# Side-chain changes in a minibinder against phosphoglycerate mutase

The target was 2,3-bisphosphoglycerate-dependent phosphoglycerate mutase from the Terrabacteria group.

Target sequence: MIYLVRHGETDWNLFKRCNGMTETYLNQTGLLQAKLQAKNLKDINFDVCFCSSQIRARQFCEILYSSSVIFDERLVEMFCGEFEGMEETPEMMKAFWQAIQTGDRGTEHFRSFIKRNCDVCDMIEKDYKGRNVLIITHAANTRVINYYFTGKPQNYDWNKQVIQKGELITFAN

Starting binder: MSIEDLSPKEKRKIIRALIIGHQDVSRIERTFENEVAPDLDEETVKAFKKTAKALKEAIEEIAEKLLE

Predicted starting complex, target first:
């Protein structure tokens, strides 16, 4: 079984600021979300954990998982470039979506972001088939990983939230 | 009826509601700081912040007990 986790709330999440490279920390809500999820998962024996190397994901992981963790740079959030720290208004999100199509304004090219997350999924399918795998990452990553394990549908909605902060979804492995 | 009488499902539902409440207090604090506090005396501002902090701490305490 694959357990795909989105890290808990930070203040930038709460106040809707675009967060890519900036190292933000779980707030008190984010810590409670981690403790709630740890309780929910307490009886599951994970064979491996892949975690984003960013602090907000590492903090969440430390509460959920006490064994050796593999930190994978491919699981870090999408780079926001010039949009870093901006309020996520509809106008800003439209401009951000346009910029990532070409990697403009210091943003990450969306196809490169898809590729690095799909590469992690390929490795898991190859090396961890039939295992209990925990993945701790960010909002945009969860949308790509969900795309992968639902069969890479042609009409996939890249803007639809798939996991709430501090929550999880599962896939057969 | 005590806390121990709640099912795990009921406890999770309450904790999620407490998290929403905690978020709402934080949003109220931000609105107060940005839109109201500049027009108030320092003593009133301090009283508001103290009350908001105490409310968030109470929410955290209840949530922690439900997580036990």
């Amino acid at each position: 079984m694959i357990y795909l986790v989105r890290h808990g709330e930070t203040d930038w999440n709460l106040f809707k600021r675009c967060n890519g490279m900036t190292e933000t920390y779980l707030n008190q809500t984010g810590l409670l979300q981690a403790k709630l999820q740890a309780k929910n998962l307490k009886d599951i024996n994970f064979d491996v954990c892949f975690c984003s190397s960013q602090i907000r994901a590492r903090q969440f992981c430390e509460i959920l998982y006490s064994s050796s963790v593999i930190f994978d740079e491919r699981l870090v959030e999408m780079f926001c470039g010039e949009f870093e720290g901006m309020e996520e208004t509809p106008e800003m999100m439209k401009a951000f979506w346009q910029a990532i199509q070409t990697g403009d304004r210091g943003t990450e090219h969306f196809r490169s972001f898809i590729k690095r997350n799909c590469d992690v999924c390929d490795m898991i399918e190859k090396d961890y088939k039939g295992r209990n795998v925990l993945i701790i990452t960010h909002a945009a990553n969860t949308r790509v990983i969900n795309y992968y394990f639902t069969g890479k549908p042609q009409n996939y909605d890249w803007n639809k939230q798939v996991i709430q902060k501090g929550e999880l979804i599962t896939f057969a492995n | 009826m005590s806390i121990e009488d709640l099912s795990p499902k009921e406890k999770r539902k309450i904790i999620r509601a407490l998290i929403i409440g905690h978020q709402d207090v934080s949003r109220i604090e931000r609105t107060f700081e940005n839109e109201v506090a500049p027009d108030l005396d320092e003593e009133t501002v301090k009283a508001f912040k103290k009350t908001a902090k105490a409310l968030k701490e109470a929410i955290e305490e209840i949530a922690e007990k439900l997580l036990e």

Every structure and every effect on binding described here was computed rather than measured.

Trial 1. His22→Tyr/Ala63→Glu/Glu64→Phe/Leu67→Ala was predicted to weaken binding greatly relative to the starting design. Originally, binder His22 hydrogen-bonded to target Thr29, while Ala63, Glu64 and Leu67 of the binder's second helix covered target Leu32, Lys35 and Leu36. The variant could not be placed reliably, so the loss of Glu64's salt bridge to Lys35 was only one possible cause. The starting design remained the template, the best design so far and the basis for the next trial.

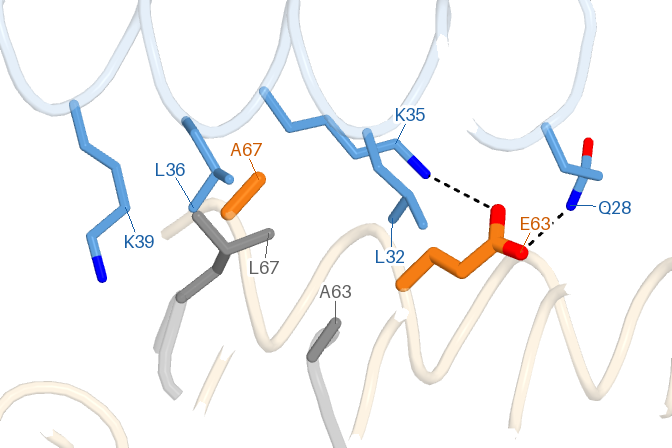
Leu67→Ala and Ala63→Glu near target Leu32, Lys35 and Leu36, with old side chains gray, new ones orange and target residues blue. Throughout, dashed lines are the polar contacts of just the one model drawn; the discussion ignores those that don't recur across predictions.

Trial 2. With Arg12→Ile/Ile19→Val/Glu60→Ala, predicted binding was stronger, and the variant became the template. On the binder's first helix, position 12 moved from target Leu36 to Lys39 and Asn40, and position 19 exchanged target Thr29 for Gln33 while keeping Leu32. Ala60 largely withdrew from target Gln28, which gained a hydrogen bond from binder His22. Shorter nonpolar side chains may have let the helices settle better, though no change was tested alone.

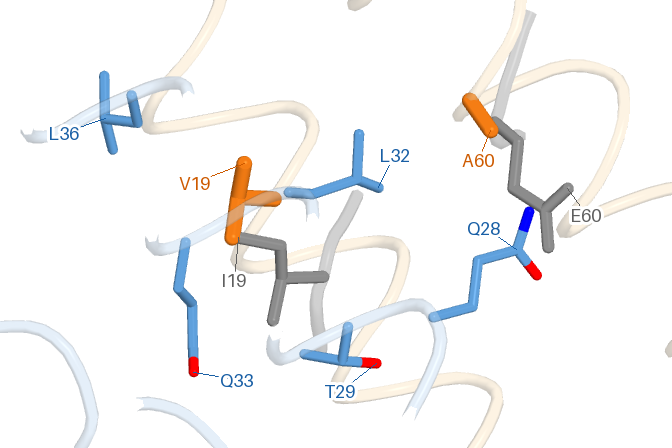
Ile19→Val and Glu60→Ala beside target Gln28, Thr29, Leu32 and Gln33.

Trial 3. Ile15→Asp/Arg16→Leu/His22→Asn/Arg30→Ile made predicted binding much weaker and was discarded. In the template, Ile15 lay against target Leu36 and Lys39, Arg16 paired with target Glu167, and Arg30 hydrogen-bonded to the backbone of target Leu14. No dependable complex emerged, but a charge beside Leu36 and the removal of polar partners were plausible costs.

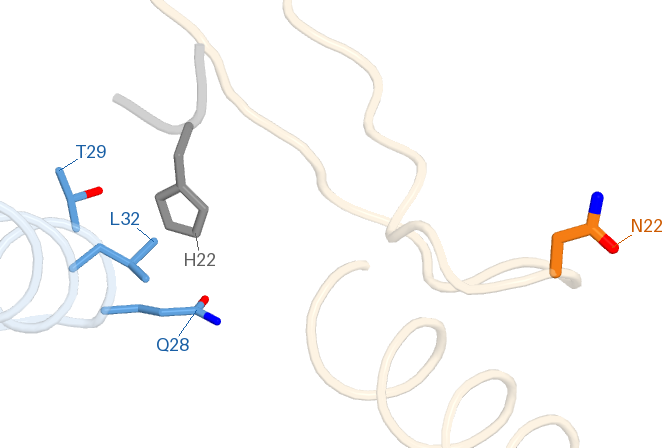
His22→Asn, overlaid on the template's pose, with target Gln28, Thr29 and Leu32.

Trial 4. Predicted binding was far weaker after Arg30→Glu/Leu66→Glu/Leu67→Ala, so the template stayed. Binder Arg30 had rested on target Phe15 and Lys16, and Leu67 on target Lys35 and Lys39, which Leu66 hardly reached. Lysine's long carbon chain offers a nonpolar surface that alanine may have been too short to cover, although the variant's position was unresolved.

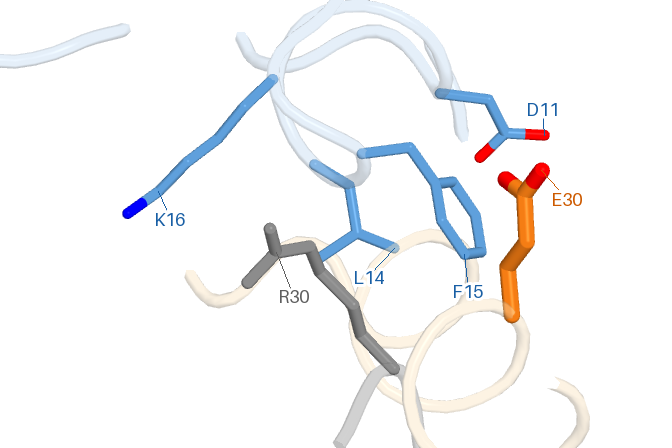
Arg30→Glu, overlaid on the template's pose, near target Leu14, Phe15 and Lys16.

Trial 5. Lys11→Arg/Arg16→Ala/Arg30→His/Leu67→Ala was predicted to weaken binding sharply and was dropped. The alanines removed the binder's charge partner for target Glu167 and its leucine against target Lys35 and Lys39. Either loss could have mattered, but there was no reliable structure to show this or to locate the new Arg11 and His30.

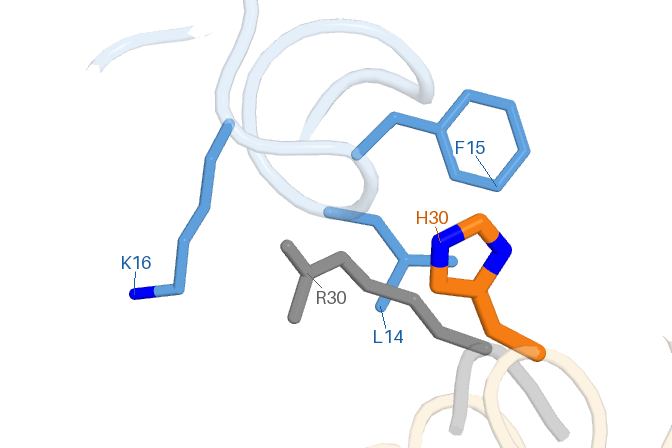
Arg30→His beside target Leu14, Phe15 and Lys16.

Trial 6. Val19→Thr/Ser26→Phe/Glu64→Tyr/Leu66→Glu gave much weaker predicted binding, leaving the template in place. Threonine brought a hydroxyl where valine had met target Leu32 and Gln33, phenylalanine added bulk where serine had met target Leu14, and tyrosine removed the charge facing target Lys35. With the binding mode uncertain, each remained only a possible explanation.

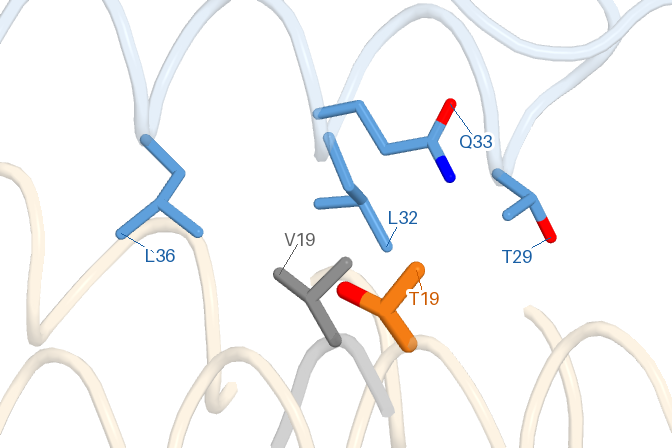
Val19→Thr among target Thr29, Leu32, Gln33 and Leu36.

Trial 7. For Ile12→Met/Ala63→Arg/Leu66→Arg/Leu67→Ile, predicted binding was far weaker, and nothing was kept. Binder Ile12 and Leu67 had both leaned on target Lys39, while Ala63 and Leu66 only skirted the surface. The added arginines may have been repelled by target Lys35 and Lys39, but no trustworthy arrangement was obtained.

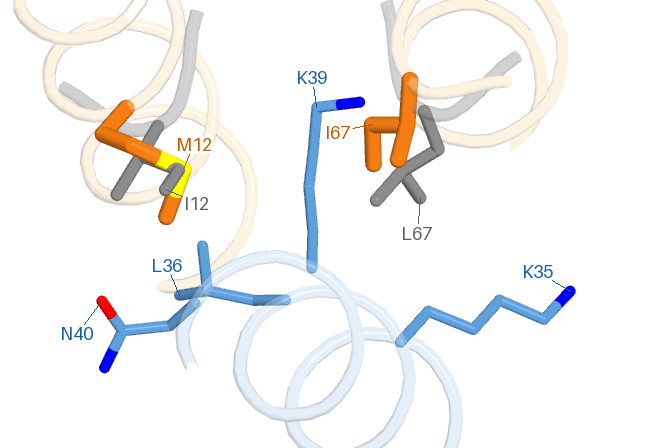
Ile12→Met and Leu67→Ile, overlaid on the template's pose, with target Lys35, Leu36, Lys39 and Asn40.

Trial 8. Ile15→Lys/Arg27→Ala/Arg30→Leu/Glu64→His was predicted to weaken binding severely and was set aside. It put a positive charge where binder Ile15 had touched target Lys39, and removed the acid paired with target Lys35. Poorer charge matching was a reasonable inference, though the variant had no well-defined placement.

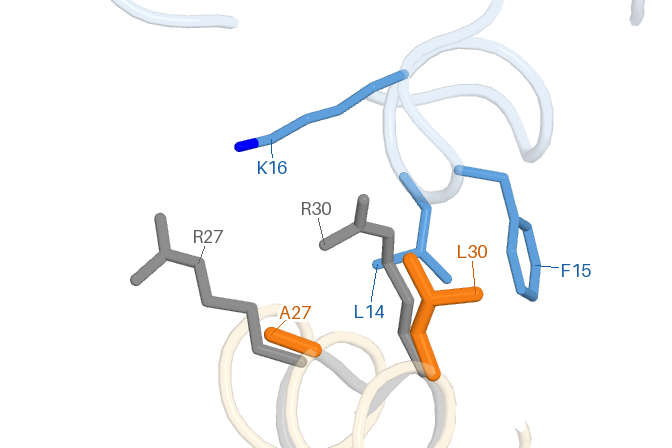
Arg30→Leu and Arg27→Ala, overlaid on the template's pose, near target Leu14, Phe15 and Lys16.

Trial 9. Glu10→Gln/Gln23→Glu/Asp24→Asn/Thr31→Ile led to weaker predicted binding and was not adopted. Of these binder positions, only 23 steadily touched the target. It stayed against target Thr29 but traded a hydrogen bond with Glu9 for one with Gln33. A charged glutamate cannot donate a hydrogen bond to another acid, yet indirect effects of the other changes could equally have been responsible.

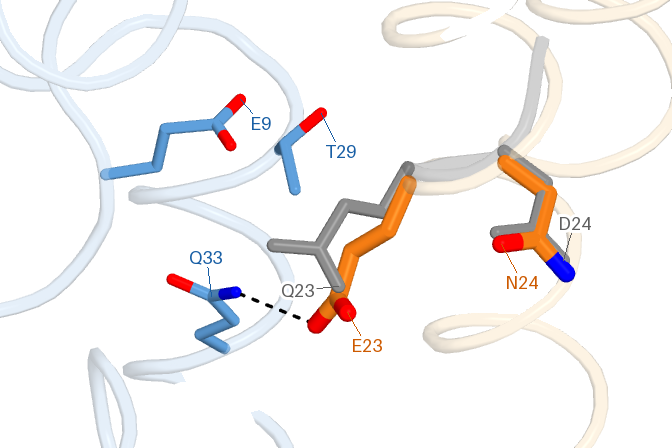
Gln23→Glu and Asp24→Asn with target Glu9, Thr29 and Gln33.

Trial 10. Predicted binding became much weaker with Ile12→Arg/Ile15→Asn/Glu64→Asp, and the template was retained. Polar side chains replaced the isoleucines lying on target Leu36, Lys39 and Asn40, and the acid reaching target Lys35 was shortened. Lost nonpolar cover or reach may have contributed; the modelled complex was too uncertain to tell.

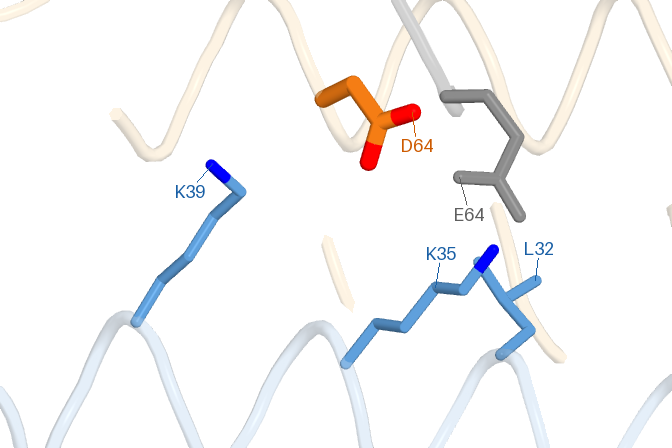
Glu64→Asp near target Leu32, Lys35 and Lys39.

Trial 11. Ile15→Glu alone was predicted to weaken binding greatly and was rejected. The glutamate formed a salt bridge with target Lys39 but gave up isoleucine's contact with target Leu36, and binder Lys11 and Glu64 lost packing against target lysines. The new ion pair probably did not repay the cost of drawing a carboxylate out of water beside a leucine.

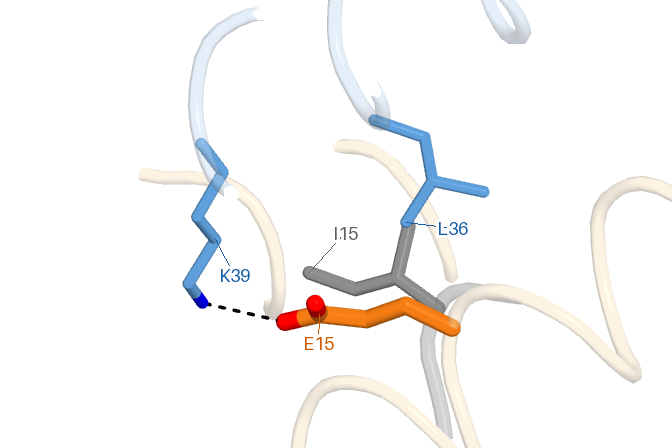
Ile15→Glu beside target Leu36 and Lys39.

Trial 12. Lys11→Gln/Arg30→Glu/Leu67→Glu left predicted binding weaker and the template unchanged. Binder Gln11 hydrogen-bonded to target Lys39, and Glu67 to the backbone of target Leu36. However, position 67 no longer lay against Lys39, and Glu30 kept only target Phe15 among arginine's partners. The added hydrogen bonds apparently did not offset these losses.

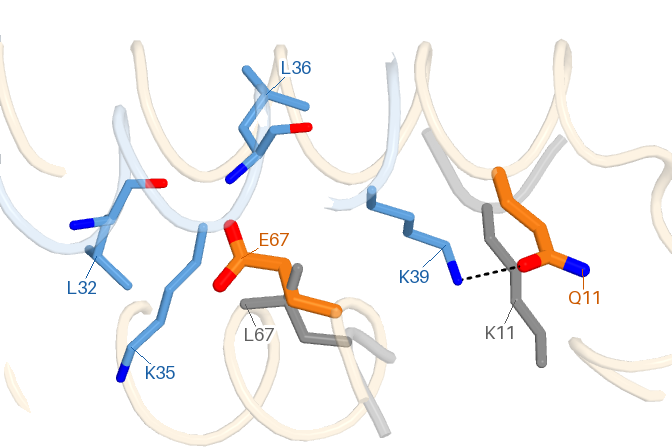
Leu67→Glu and Lys11→Gln with target Lys35, Leu36 and Lys39.

Trial 13. Ile15→Ala alone was predicted to strengthen binding and entered the template. Alanine merely grazed target Leu36, but binder Leu67 now reached that residue, and binder Glu68 gained a backbone hydrogen bond to target Lys39. Similar shifts had accompanied glutamate at position 15, so the benefit probably lay in letting the binder's C-terminal end settle without introducing a charge beside Leu36.

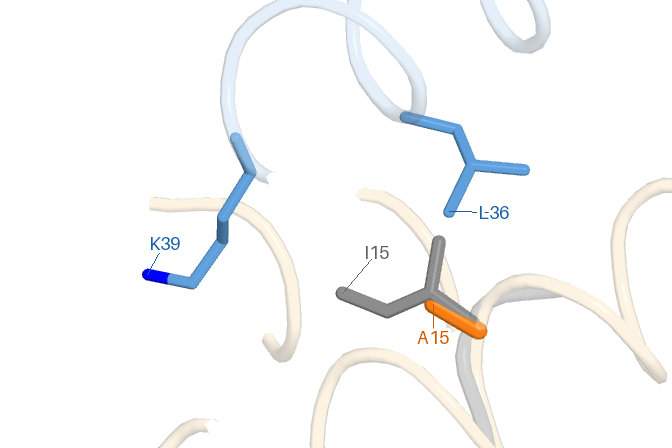
Ile15→Ala beside target Leu36 and Lys39.

Trial 14. Predicted binding was stronger with Pro8→Asp/Arg27→Lys/Arg30→His/Glu33→Asp, and all were carried forward. Where proline had made no lasting contact, binder Asp8 formed salt bridges with target Lys39 and Lys42. His30 lost arginine's hydrogen bond to target Leu14 but stayed on Phe15, and binder positions 27 and 30 no longer held positive charges close to target Lys165 and Lys16. Binder Asp33 stayed off the interface. Better charge matching was the likely cause, though it could not be assigned to one change.

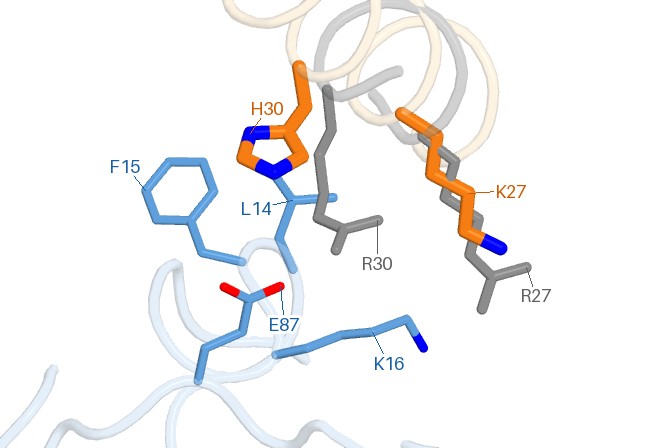
Arg30→His and Arg27→Lys near target Leu14, Phe15 and Lys16.

Trial 15. Arg16→Met made predicted binding weaker and was not retained. Methionine preserved the contact with target Leu36 but could not form arginine's salt bridge to target Glu167. This single change suggested that the charged tip contributed something beyond the packing of the chain beneath it.

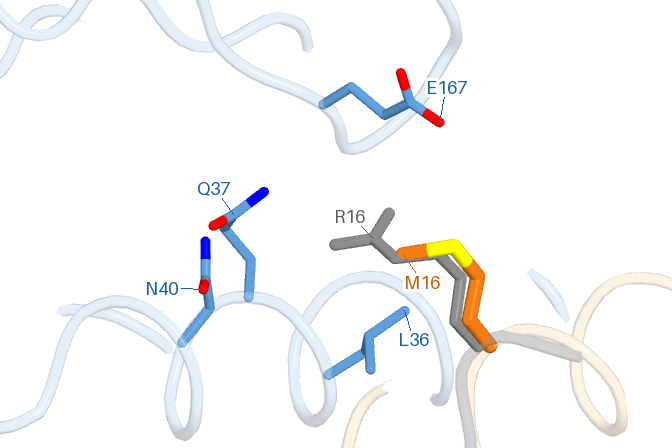
Arg16→Met with target Leu36, Gln37, Asn40 and Glu167.

Trial 16. Ser7→Thr/Gln23→Glu/Asp24→Asn/Ser26→Gly was predicted to strengthen binding, giving a new template. Binder Glu23 remained on target Thr29 and formed a salt bridge with Lys165, despite the like charge of target Glu9 nearby. Gly26 drew back from target Leu14, while binder Thr7 and Asn24 made no persistent contact. The same changes at 23 and 24 had accompanied a loss in trial 9, so glutamate's value may have depended on surroundings that let it reach Lys165.

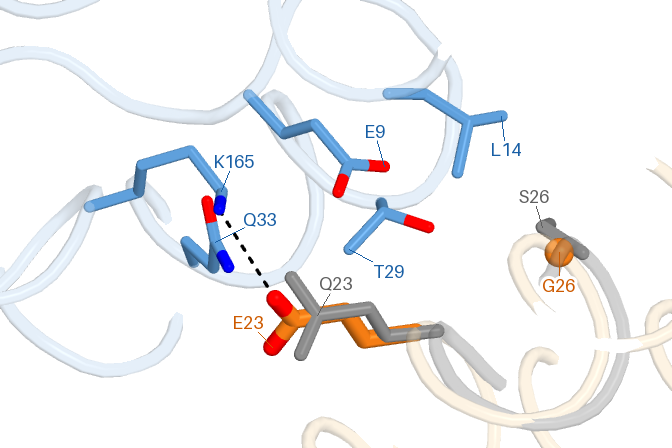
Gln23→Glu and Ser26→Gly among target Glu9, Leu14, Thr29 and Lys165.

Trial 17. After Lys11→Arg/Ile12→Val/Arg16→Met/Leu66→Arg, predicted binding was much weaker, and the template stood. Binder positions 11 and 12 lost their close contact with target Lys39, Met16 again lacked the bridge to target Glu167, and Arg66 only brushed Lys39. The loss exceeded that from Arg16→Met alone on the preceding template, suggesting that the fit around Lys39 also mattered.

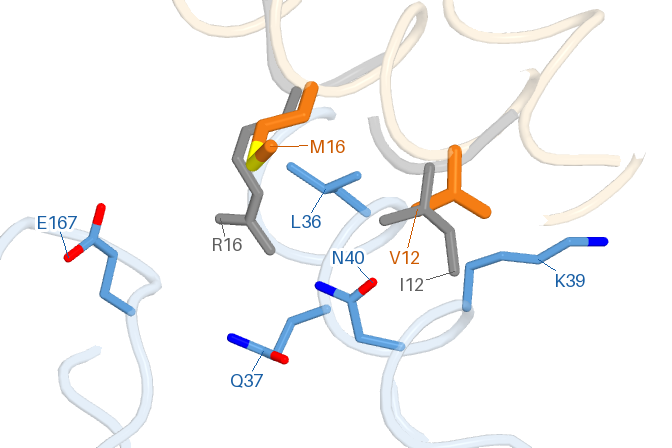
Arg16→Met and Ile12→Val with target Leu36, Lys39, Asn40 and Glu167.

The best design overall came from trial 16 and included the changes from trials 2, 13 and 14. Its predicted binding was far stronger than the starting design's, and its interface was modelled with confidence.

Final binder: MSIEDLTDKEKIKIARALVIGHENVGKIEHTFDNEVAPDLDEETVKAFKKTAKALKEAIAEIAEKLLE

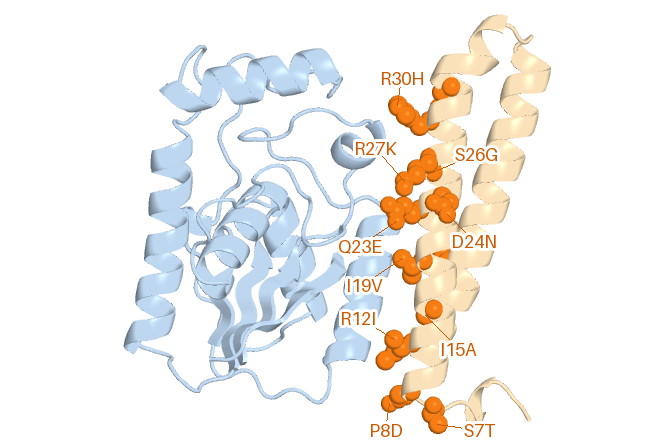
The final complex, with the target pale blue, the binder pale orange and side chains that differ from the start as orange spheres.

The predictions favored a binder that covered the target helix from Gln28 to Lys39 with moderately sized nonpolar side chains, namely Ile12, Val19, Ala60 and Leu67, supported by Lys11 and with a small alanine at 15. Binder His22 supplied hydrogen bonds to target Gln28 and Thr29, and His30 rested on target Phe15. Around this core they favored matched charges: binder Asp8 with target Lys39 and Lys42, Arg16 with Glu167, Glu64 with Lys35 and, in a suitable setting, Glu23 with Lys165. Only positions 15 and 16 were tested singly, so those preferences were the best supported. The predictions disfavored a charged or polar residue at 15 and removal of Arg16, and, less certainly, replacement of His22, Glu64 or Leu67 or extra positive charge facing the target's lysines.